Mutational analysis of a nanobody against YbeY

The target was the bacterial endoribonuclease YbeY: MSDNTFSLSSTIAHYPTFPYREMKDAILGKKYELSVAFVGTARAQKLNVAYRQKTYVPNVLSFPLDDAHGEIYLCPEIAYPEAKDFNLTKDGYIAFLFIHGLLHLKGHDHGATMEALEQRYMKRFNIA

The starting nanobody, numbered sequentially along its chain, was: EVQLVESGGGLVQAGGSLRLSCVASGIDVSDNYMAWYRQPPGNERDWVATIFGSLTGYADSVKGRFTVSRDNAKNTLYLQMNSLEPEDTATYYCWDRDDNIWGQGTLVTVSS

A model of the two together, with the target as the first chain:
């Protein structure tokens, strides 16, 4: 397949292994072009300040570039401590954040409540 | 400007129930990372419950008795408190992580 509809990069040493492309295709469709980056807290915060004018360190950021292109940034360092509050594994919480980010990018789409979709995709991809 | 206003507190007998509300303005409560905290008399604020998207989490002391939820149409966060105990007596606060904003609090007094 010669399409470039999914890229994943990282500025950090380690991030969880999941079928990120399959998850993107299921939620946004194969033609949607998504870039995913795993980043540290400093970069995550700078992005949040630059694009949302917020100073907290985000666990996930989603940026629609246009109707068929978007970006997702994930910060495991800030996210991992939060996982226990929801009885999720550290890796499972990262997958939840990715699904959450995908659904935000889809949010100009029609359909069911985002919360119901989050749980449906969590179950579909066996996220715990 | 972001504002959170709690209500629904009061005096209740042990074993009773209360539903607290947190009405938000200046933010959209849907899908936000929001929490309930409580401050017992003379003590620090303790975490009670968090909601973030479809995820909810609870402190061990309230698990099974308290339920956090929200009504996106009313821009309101709720805390349903069942099987109340005197140890639940506290001022309850709503908190929004994105802006680090707290409400004024609503007092819950549980009598034996």
């Amino acid at each position: 397949m010669s399409d470039n509809t999914f890229s994943l990069s990282s500025t950090i040493a380690h991030y969880p292994t999941f079928p990120y492309r399959e998850m993107k295709d299921a939620i946004l469709g194969k033609k949607y072009e998504l870039s995913v980056a795993f980043v540290g807290t400093a970069r995550a915060q700078k992005l949040n300040v630059a694009y949302r004018q917020k100073t907290y360190v985000p666990n996930v950021l989603s940026f629609p570039l246009d109707d068929a292109h978007g970006e997702i940034y994930l910060c495991p360092e800030i996210a991992y401590p939060e996982a226990k509050d929801f009885n999720l594994t550290k890796d499972g919480y990262i997958a939840f954040l990715f699904i959450h980010g995908l659904l935000h990018l889809k949010g100009h789409d029609h359909g069911a409540t985002m919360e119901a979709l989050e749980q449906r995709y969590m179950k579909r991809f066996n996220i715990a | 400007e972001v504002q959170l206003v709690e209500s629904g507190g009061g005096l209740v007998q042990a074993g009773g129930s209360l539903r607290l509300s947190c009405v938000a303005s200046g933010i959209d409560v849907s899908d936000n990372y929001m929490a309930w905290y409580r401050q017992p008399p003379g003590n620090e604020r303790d975490w009670v419950a968090t909601i973030f998207g479809s995820l909810t989490g609870y402190a061990d002391s309230v698990k099974g008795r308290f339920t956090v939820s929200r009504d996106n149409a009313k821009n309101t966060l709720y805390l349903q408190m069942n099987s109340l105990e005197p140890e639940d007596t506290a001022t309850y606060y709503c908190w929004d992580r994105d802006d680090n904003i707290w409400g004024q609090g609503t007092l819950v007094t549980v009598s034996s």

All structures and binding outcomes here were predicted by computer rather than measured.

The first design, D98N in CDR3, ranked higher than the starting nanobody. Aspartate had packed against and hydrogen-bonded to the target's loop residue Y56, whereas asparagine kept only the packing. The binder's D99 lost its salt bridge to target K54, but its D31 and R97 gained hydrogen bonds to target H110 and the V57 backbone. A neutral amide may suit the aromatic neighbour better than a charge. This design became the reference, the basis for further mutation and comparison.

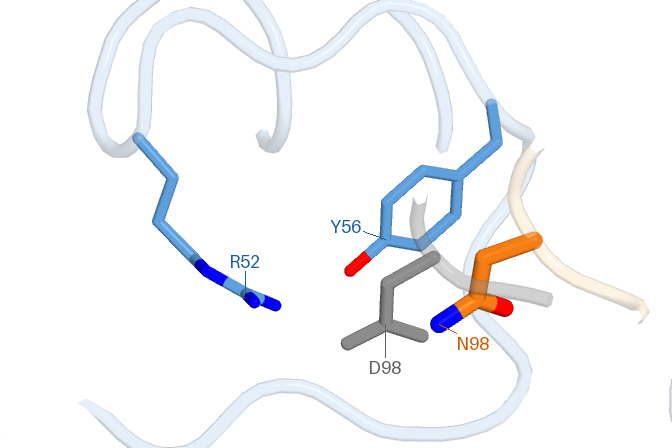
D98N near target R52 and Y56, with the old side chain in gray, the new one in orange and target residues in blue. Throughout, dashed lines are the polar contacts of just the one model drawn; the description keeps to bonds found in a majority of the models.

With S30I/D31E/Y58L/R97Y, computed binding went down. In CDR1, the longer E31 lost aspartate's hydrogen bonds to target H100, H104 and H110. In CDR3, tyrosine packed against target Y56 but gave up arginine's salt bridge to E82. Either loss could have contributed, while contacts at binder positions 30 and 58 were unchanged.

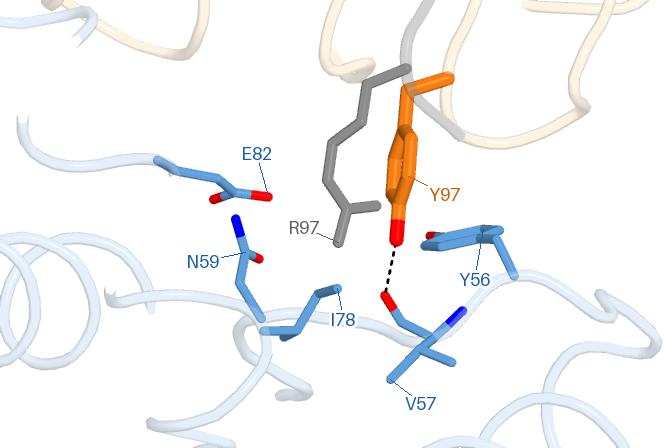
R97Y with target Y56, V57 and E82.

N98V was predicted to impair binding. Valine still lay against target Y56, although the neighbouring binder R97 stopped packing on E82. The contacts explained little, but a branched, nonpolar side chain appeared less suitable here than an amide.

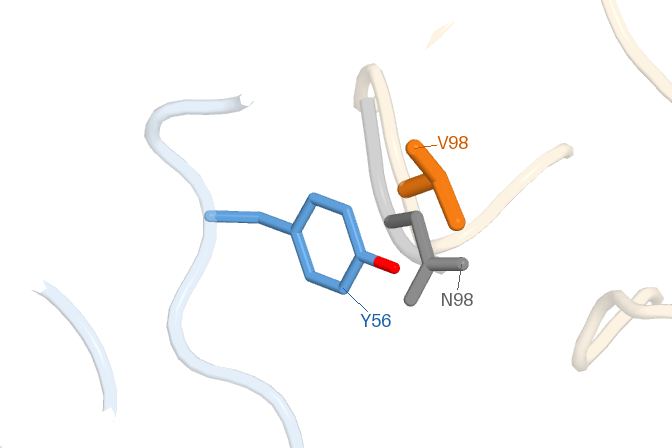
N98V beside target Y56.

D31E/Y33W/F52I/L55Y ranked far lower, and the model could not place it reliably on the target. In the reference, F52 and L55 of CDR2 shared a hydrophobic patch formed by target F86, Y93 and F96. A smaller residue at 52 and a larger one at 55 may have spoiled that fit, though the CDR1 mutations could also have been responsible.

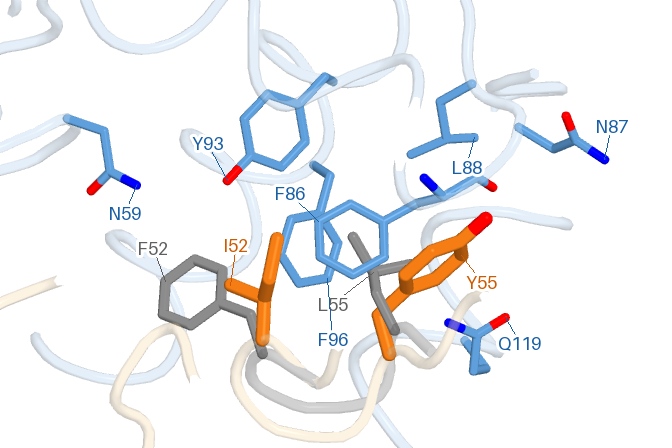
L55Y and F52I laid onto the reference pose, with target F86, L88, Y93 and F96.

The CDR1 mutation Y33I strengthened the modelled interaction. Tyrosine had packed on target E82 and F86 and hydrogen-bonded to D85; isoleucine retained only E82. The binder's T50 now bonded to D85, and its D31 exchanged hydrogen bonds to target H100 and H104 for a salt bridge to target R52. The smaller side chain may have let its neighbours settle more favorably. Y33I joined D98N in the reference.

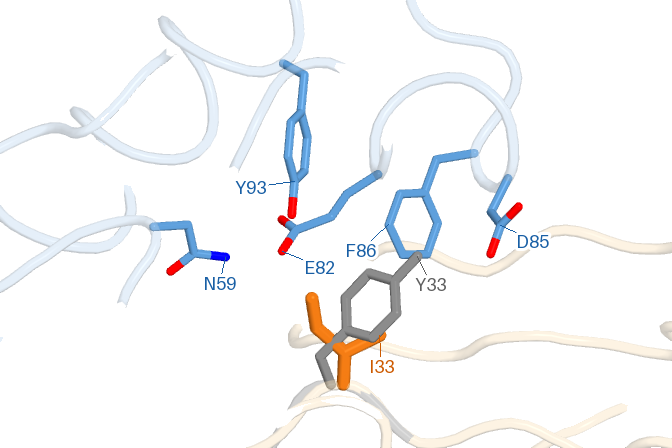
Y33I with target E82, D85 and F86.

For N32M/I51Y/F52V/S54D, computed binding fell sharply and no dependable pose emerged. Binder positions 32 and 51 had been marginal to the interface. Valine, however, removed the ring of F52 from the hydrophobic patch, and aspartate put a negative charge where S54 had nestled against target E115 and E118. Lost packing and charge repulsion were both plausible causes.

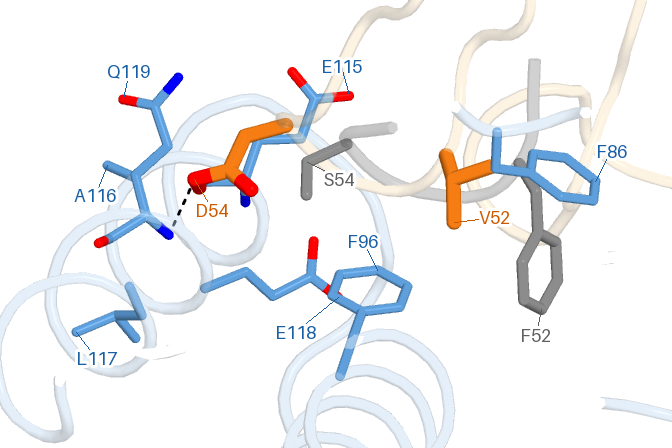
S54D and F52V with target F86, F96, E115 and E118.

G53R/S54R/L55M/D99L was far inferior by the score. The new CDR2 arginines formed salt bridges, R53 to target E118 and R54 to E115, while M55 and L99 kept their predecessors' partners. Yet serine's hydrogen bonds to target E118 and Q119 disappeared, and the binder's F52 lost contact with H100. Complementary charge apparently could not make up for a disturbed fit around this turn.

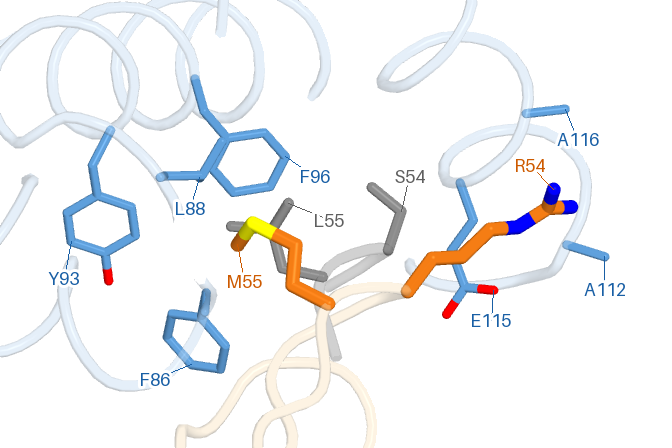
L55M and S54R with target F86, F96 and E115.

T56D in CDR2 left the ranking about the same. Both threonine and aspartate only grazed target D85 and F86, which probably explained the tolerance for a charge. The salt bridge between binder D31 and target R52 vanished at no evident cost. The mutation was not retained.

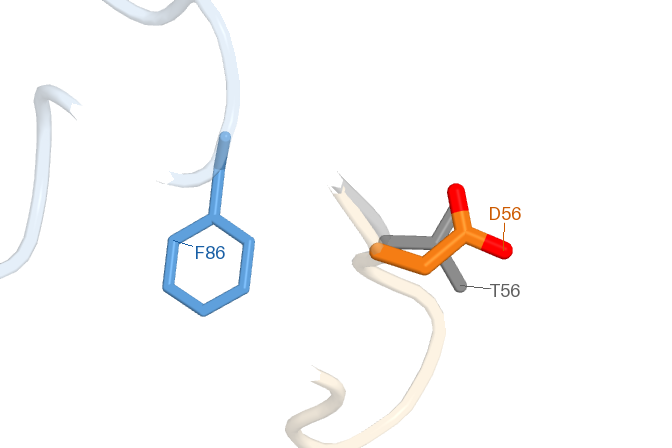
T56D beside target F86.

S30N/D31E/Y58W/D99N likewise made little difference to predicted binding. N30 lost serine's hydrogen bond to target H110, while E31 kept the salt bridge to target R52 and added one to K54. W58 remained peripheral, and N99 packed on target Y56 as aspartate had. Small gains and losses may have cancelled, and the reference stood.

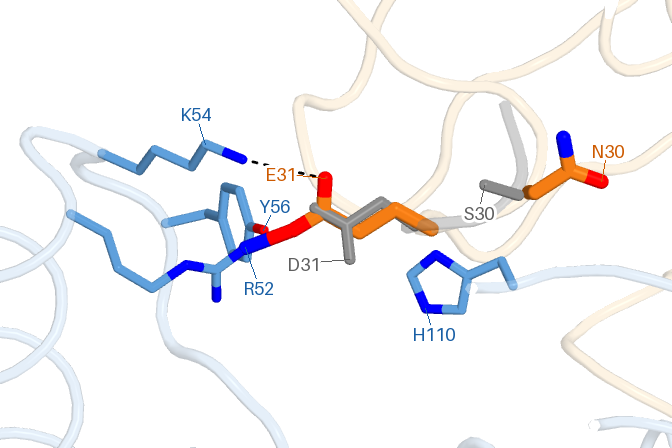
D31E and S30N with target R52, K54 and H110.

S30D/N32D/I33R/F52H made the modelled interaction much weaker. R33 formed a salt bridge to target D85, but D30 drew away from H110 and D32 found no stable partner. H52 hydrogen-bonded to target Y93 while losing phenylalanine's packing on L97 and H100. A polar ring probably suited this hydrophobic patch poorly, although its effect was not isolated.

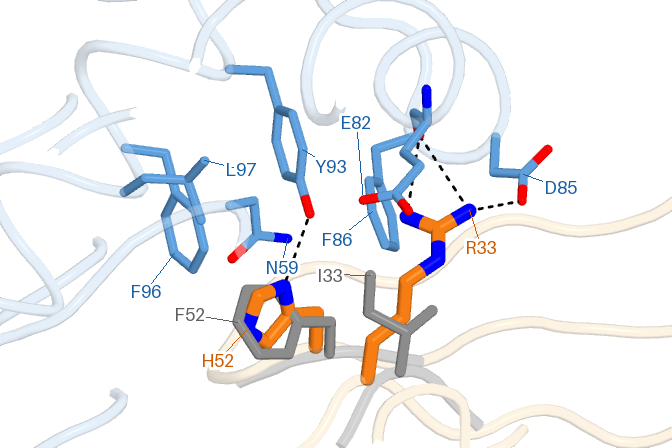
F52H and I33R with target D85, F86, Y93 and L97.

The single CDR2 mutation S54H ranked lower. Histidine preserved the hydrogen bonds to target E118 and reached F96, but lost serine's hydrogen bond to Q119. This suggested that a small hydroxyl group fitted against the helix better than a ring did, despite the ring's additional packing.

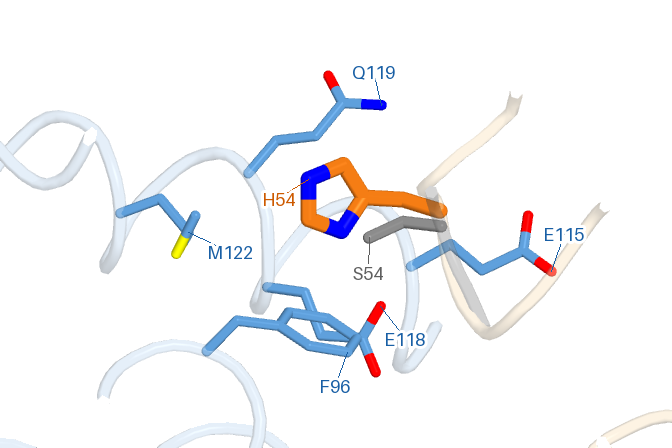
S54H with target F96, E115, E118 and Q119.

T50S/F52L/S54G/T56S, which shortened side chains across CDR2, was predicted to impair binding. S50 lost threonine's hydrogen bond to target D85, L52 fell short of L97 and H100, and G54 bonded to E118 and Q119 through its backbone alone. S56 stayed at the margin. New contacts elsewhere, including binder I33 on target F86, seemingly did not compensate for the looser fit.

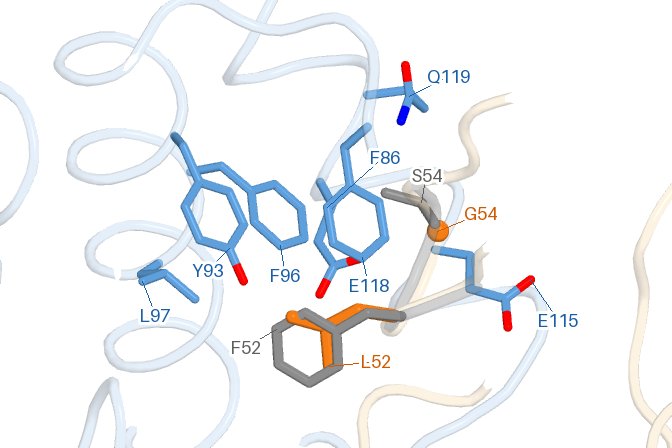
F52L and S54G with target F86, L97, E118 and Q119.

Computed binding dropped steeply with D31Y/F52M/Y58N/N98F. Y31 abandoned target R52 and H110 for H104, and N58 had no lasting contact. Methionine at 52 held target F86 and H100 but lost Y93, F96 and L97, while F98 packed on Y56 without the hydrogen bond that asparagine made in the current reference. Several parts of the interface suffered together, so no single cause could be assigned.

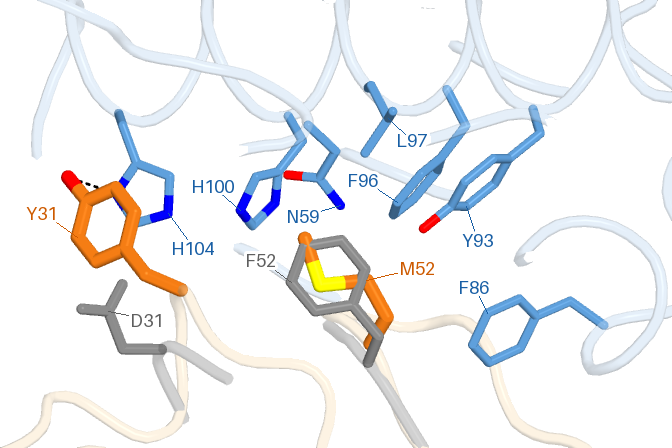
F52M and D31Y with target F86, Y93, F96 and H104.

T50H in CDR2 was inferior by the score. Histidine still packed on target D85 and F86, but threonine's hydrogen bond to D85 was lost, as was the packing of the binder's framework residue W47 on D85. The bulkier ring may have disrupted this corner, outweighing polar contacts gained elsewhere.

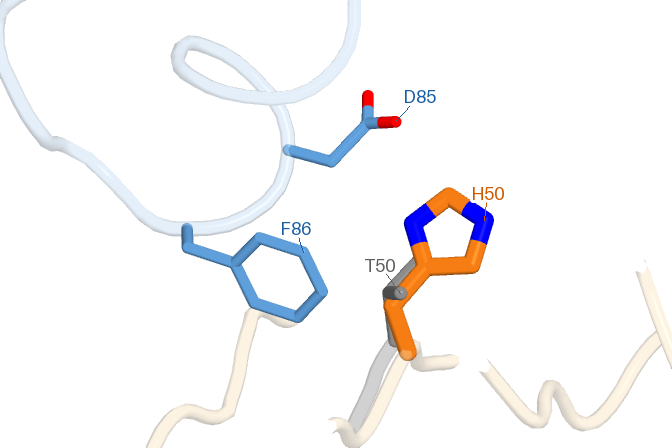
T50H with target D85 and F86.

R97W in CDR3 ranked far lower. Tryptophan packed on target E82 just as arginine had, and the only loss, the bridge from binder D31 to target R52, had been harmless with T56D. The contacts therefore did not explain the drop. A flexible, positive side chain may simply suit this acidic stretch of helix better than a rigid aromatic one.

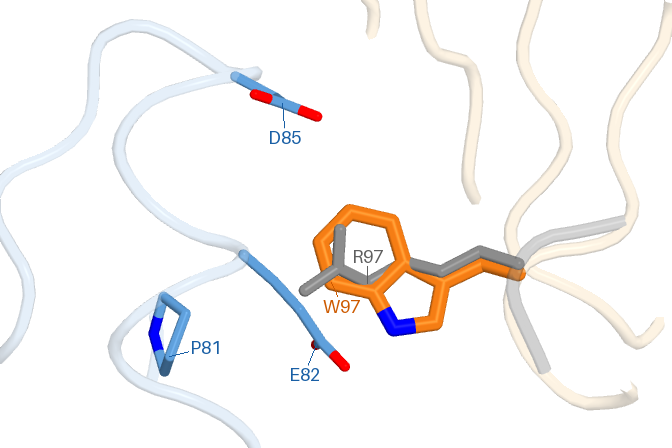
R97W with target P81, E82 and D85.

S30N/I51V/G53P/S54V greatly weakened the modelled interaction and left its pose uncertain. S30N had been tolerated in another combination, and the binder's I51 scarcely met the target, so the CDR2 turn was the likelier source. Proline restricts the backbone, and valine lacks the hydroxyl that serine offered to target E118 and Q119.

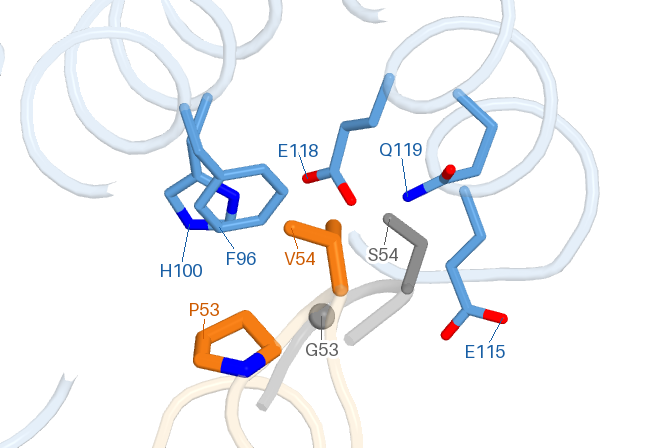
S54V and G53P laid onto the reference pose, with target F96, E115, E118 and Q119.

The reversion N98D lowered computed binding. Aspartate still packed on target Y56 but lacked asparagine's hydrogen bond to it, and the returning salt bridge from binder D99 to target K54 did not offset the change. As in the first design, the neutral amide seemed preferable, now with isoleucine at position 33.

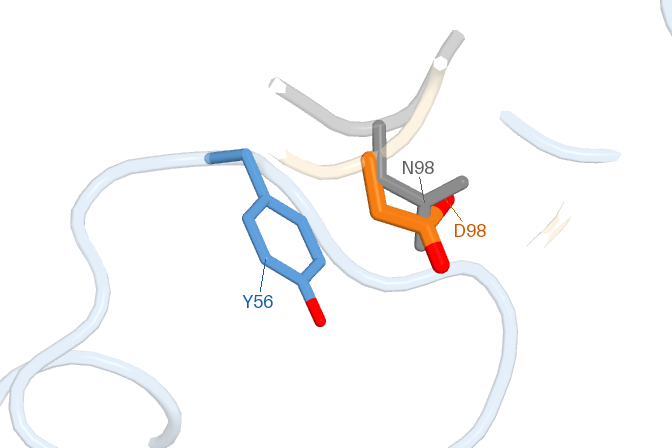
N98D beside target Y56.

S30A/I33V/G53A/R97K was predicted to improve binding. In CDR1, A30 kept the packing on target H110 without serine's hydrogen bond, and V33 only brushed E82 and its surroundings. In CDR2, A53 packed on target F96, which glycine had not done, and in CDR3, K97 added a salt bridge to arginine's packing on E82. These gains plausibly helped, but no mutation was tested alone. All were carried forward.

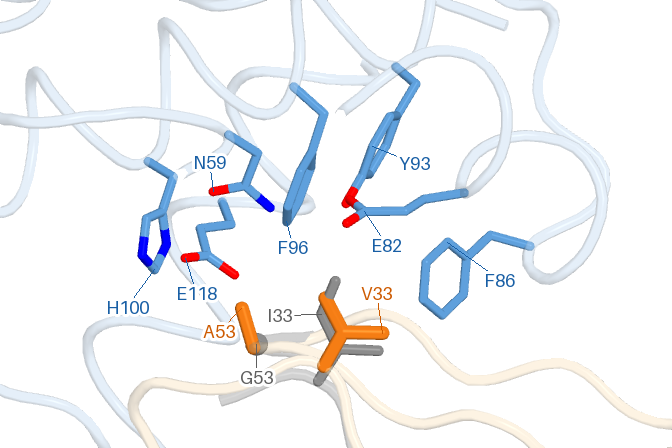
I33V and G53A with target E82, Y93 and F96.

This design, carrying S30A/Y33V/G53A/R97K/D98N relative to the starting nanobody, was the best overall. It ranked far higher than the start and had a confidently predicted interface. Its sequence was: EVQLVESGGGLVQAGGSLRLSCVASGIDVADNVMAWYRQPPGNERDWVATIFASLTGYADSVKGRFTVSRDNAKNTLYLQMNSLEPEDTATYYCWDKNDNIWGQGTLVTVSS

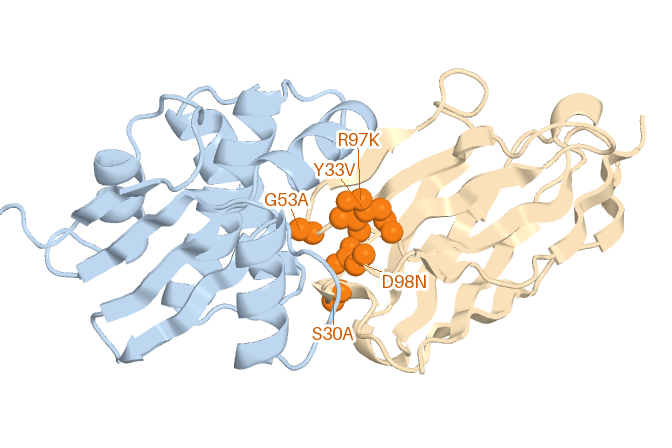
The final complex, with the target in pale blue, the binder in pale orange and side chains that differ from the start as orange spheres.

Overall, the predictions favored an interface centred on CDR2, with phenylalanine at binder position 52 and leucine at 55 covering the target's F86, L88, Y93, F96, L97 and H100. Every design replacing F52 ranked lower, though always alongside other mutations. Next to this core, the model favored small residues: alanine at 53 against target F96, serine at 54 bonding to E118 and Q119, and threonine at 50 bonding to D85. Framework residues W47 and R70 supported them by contacting target D85 and E115, respectively.

Around the edge, the predictions favored a modest aliphatic residue at binder position 33, a positive side chain at 97 facing target E82, and asparagine at 98 against target Y56. Position 31 kept an acidic residue near target H110, while 30, 56 and 58 appeared more permissive. The predictions argued against bulky residues at 50 and 54, aromatics at 97, and aspartate or valine at 98. They also cautioned, less directly, against proline or arginine in the CDR2 turn, and against adding salt bridges at the expense of its close fit.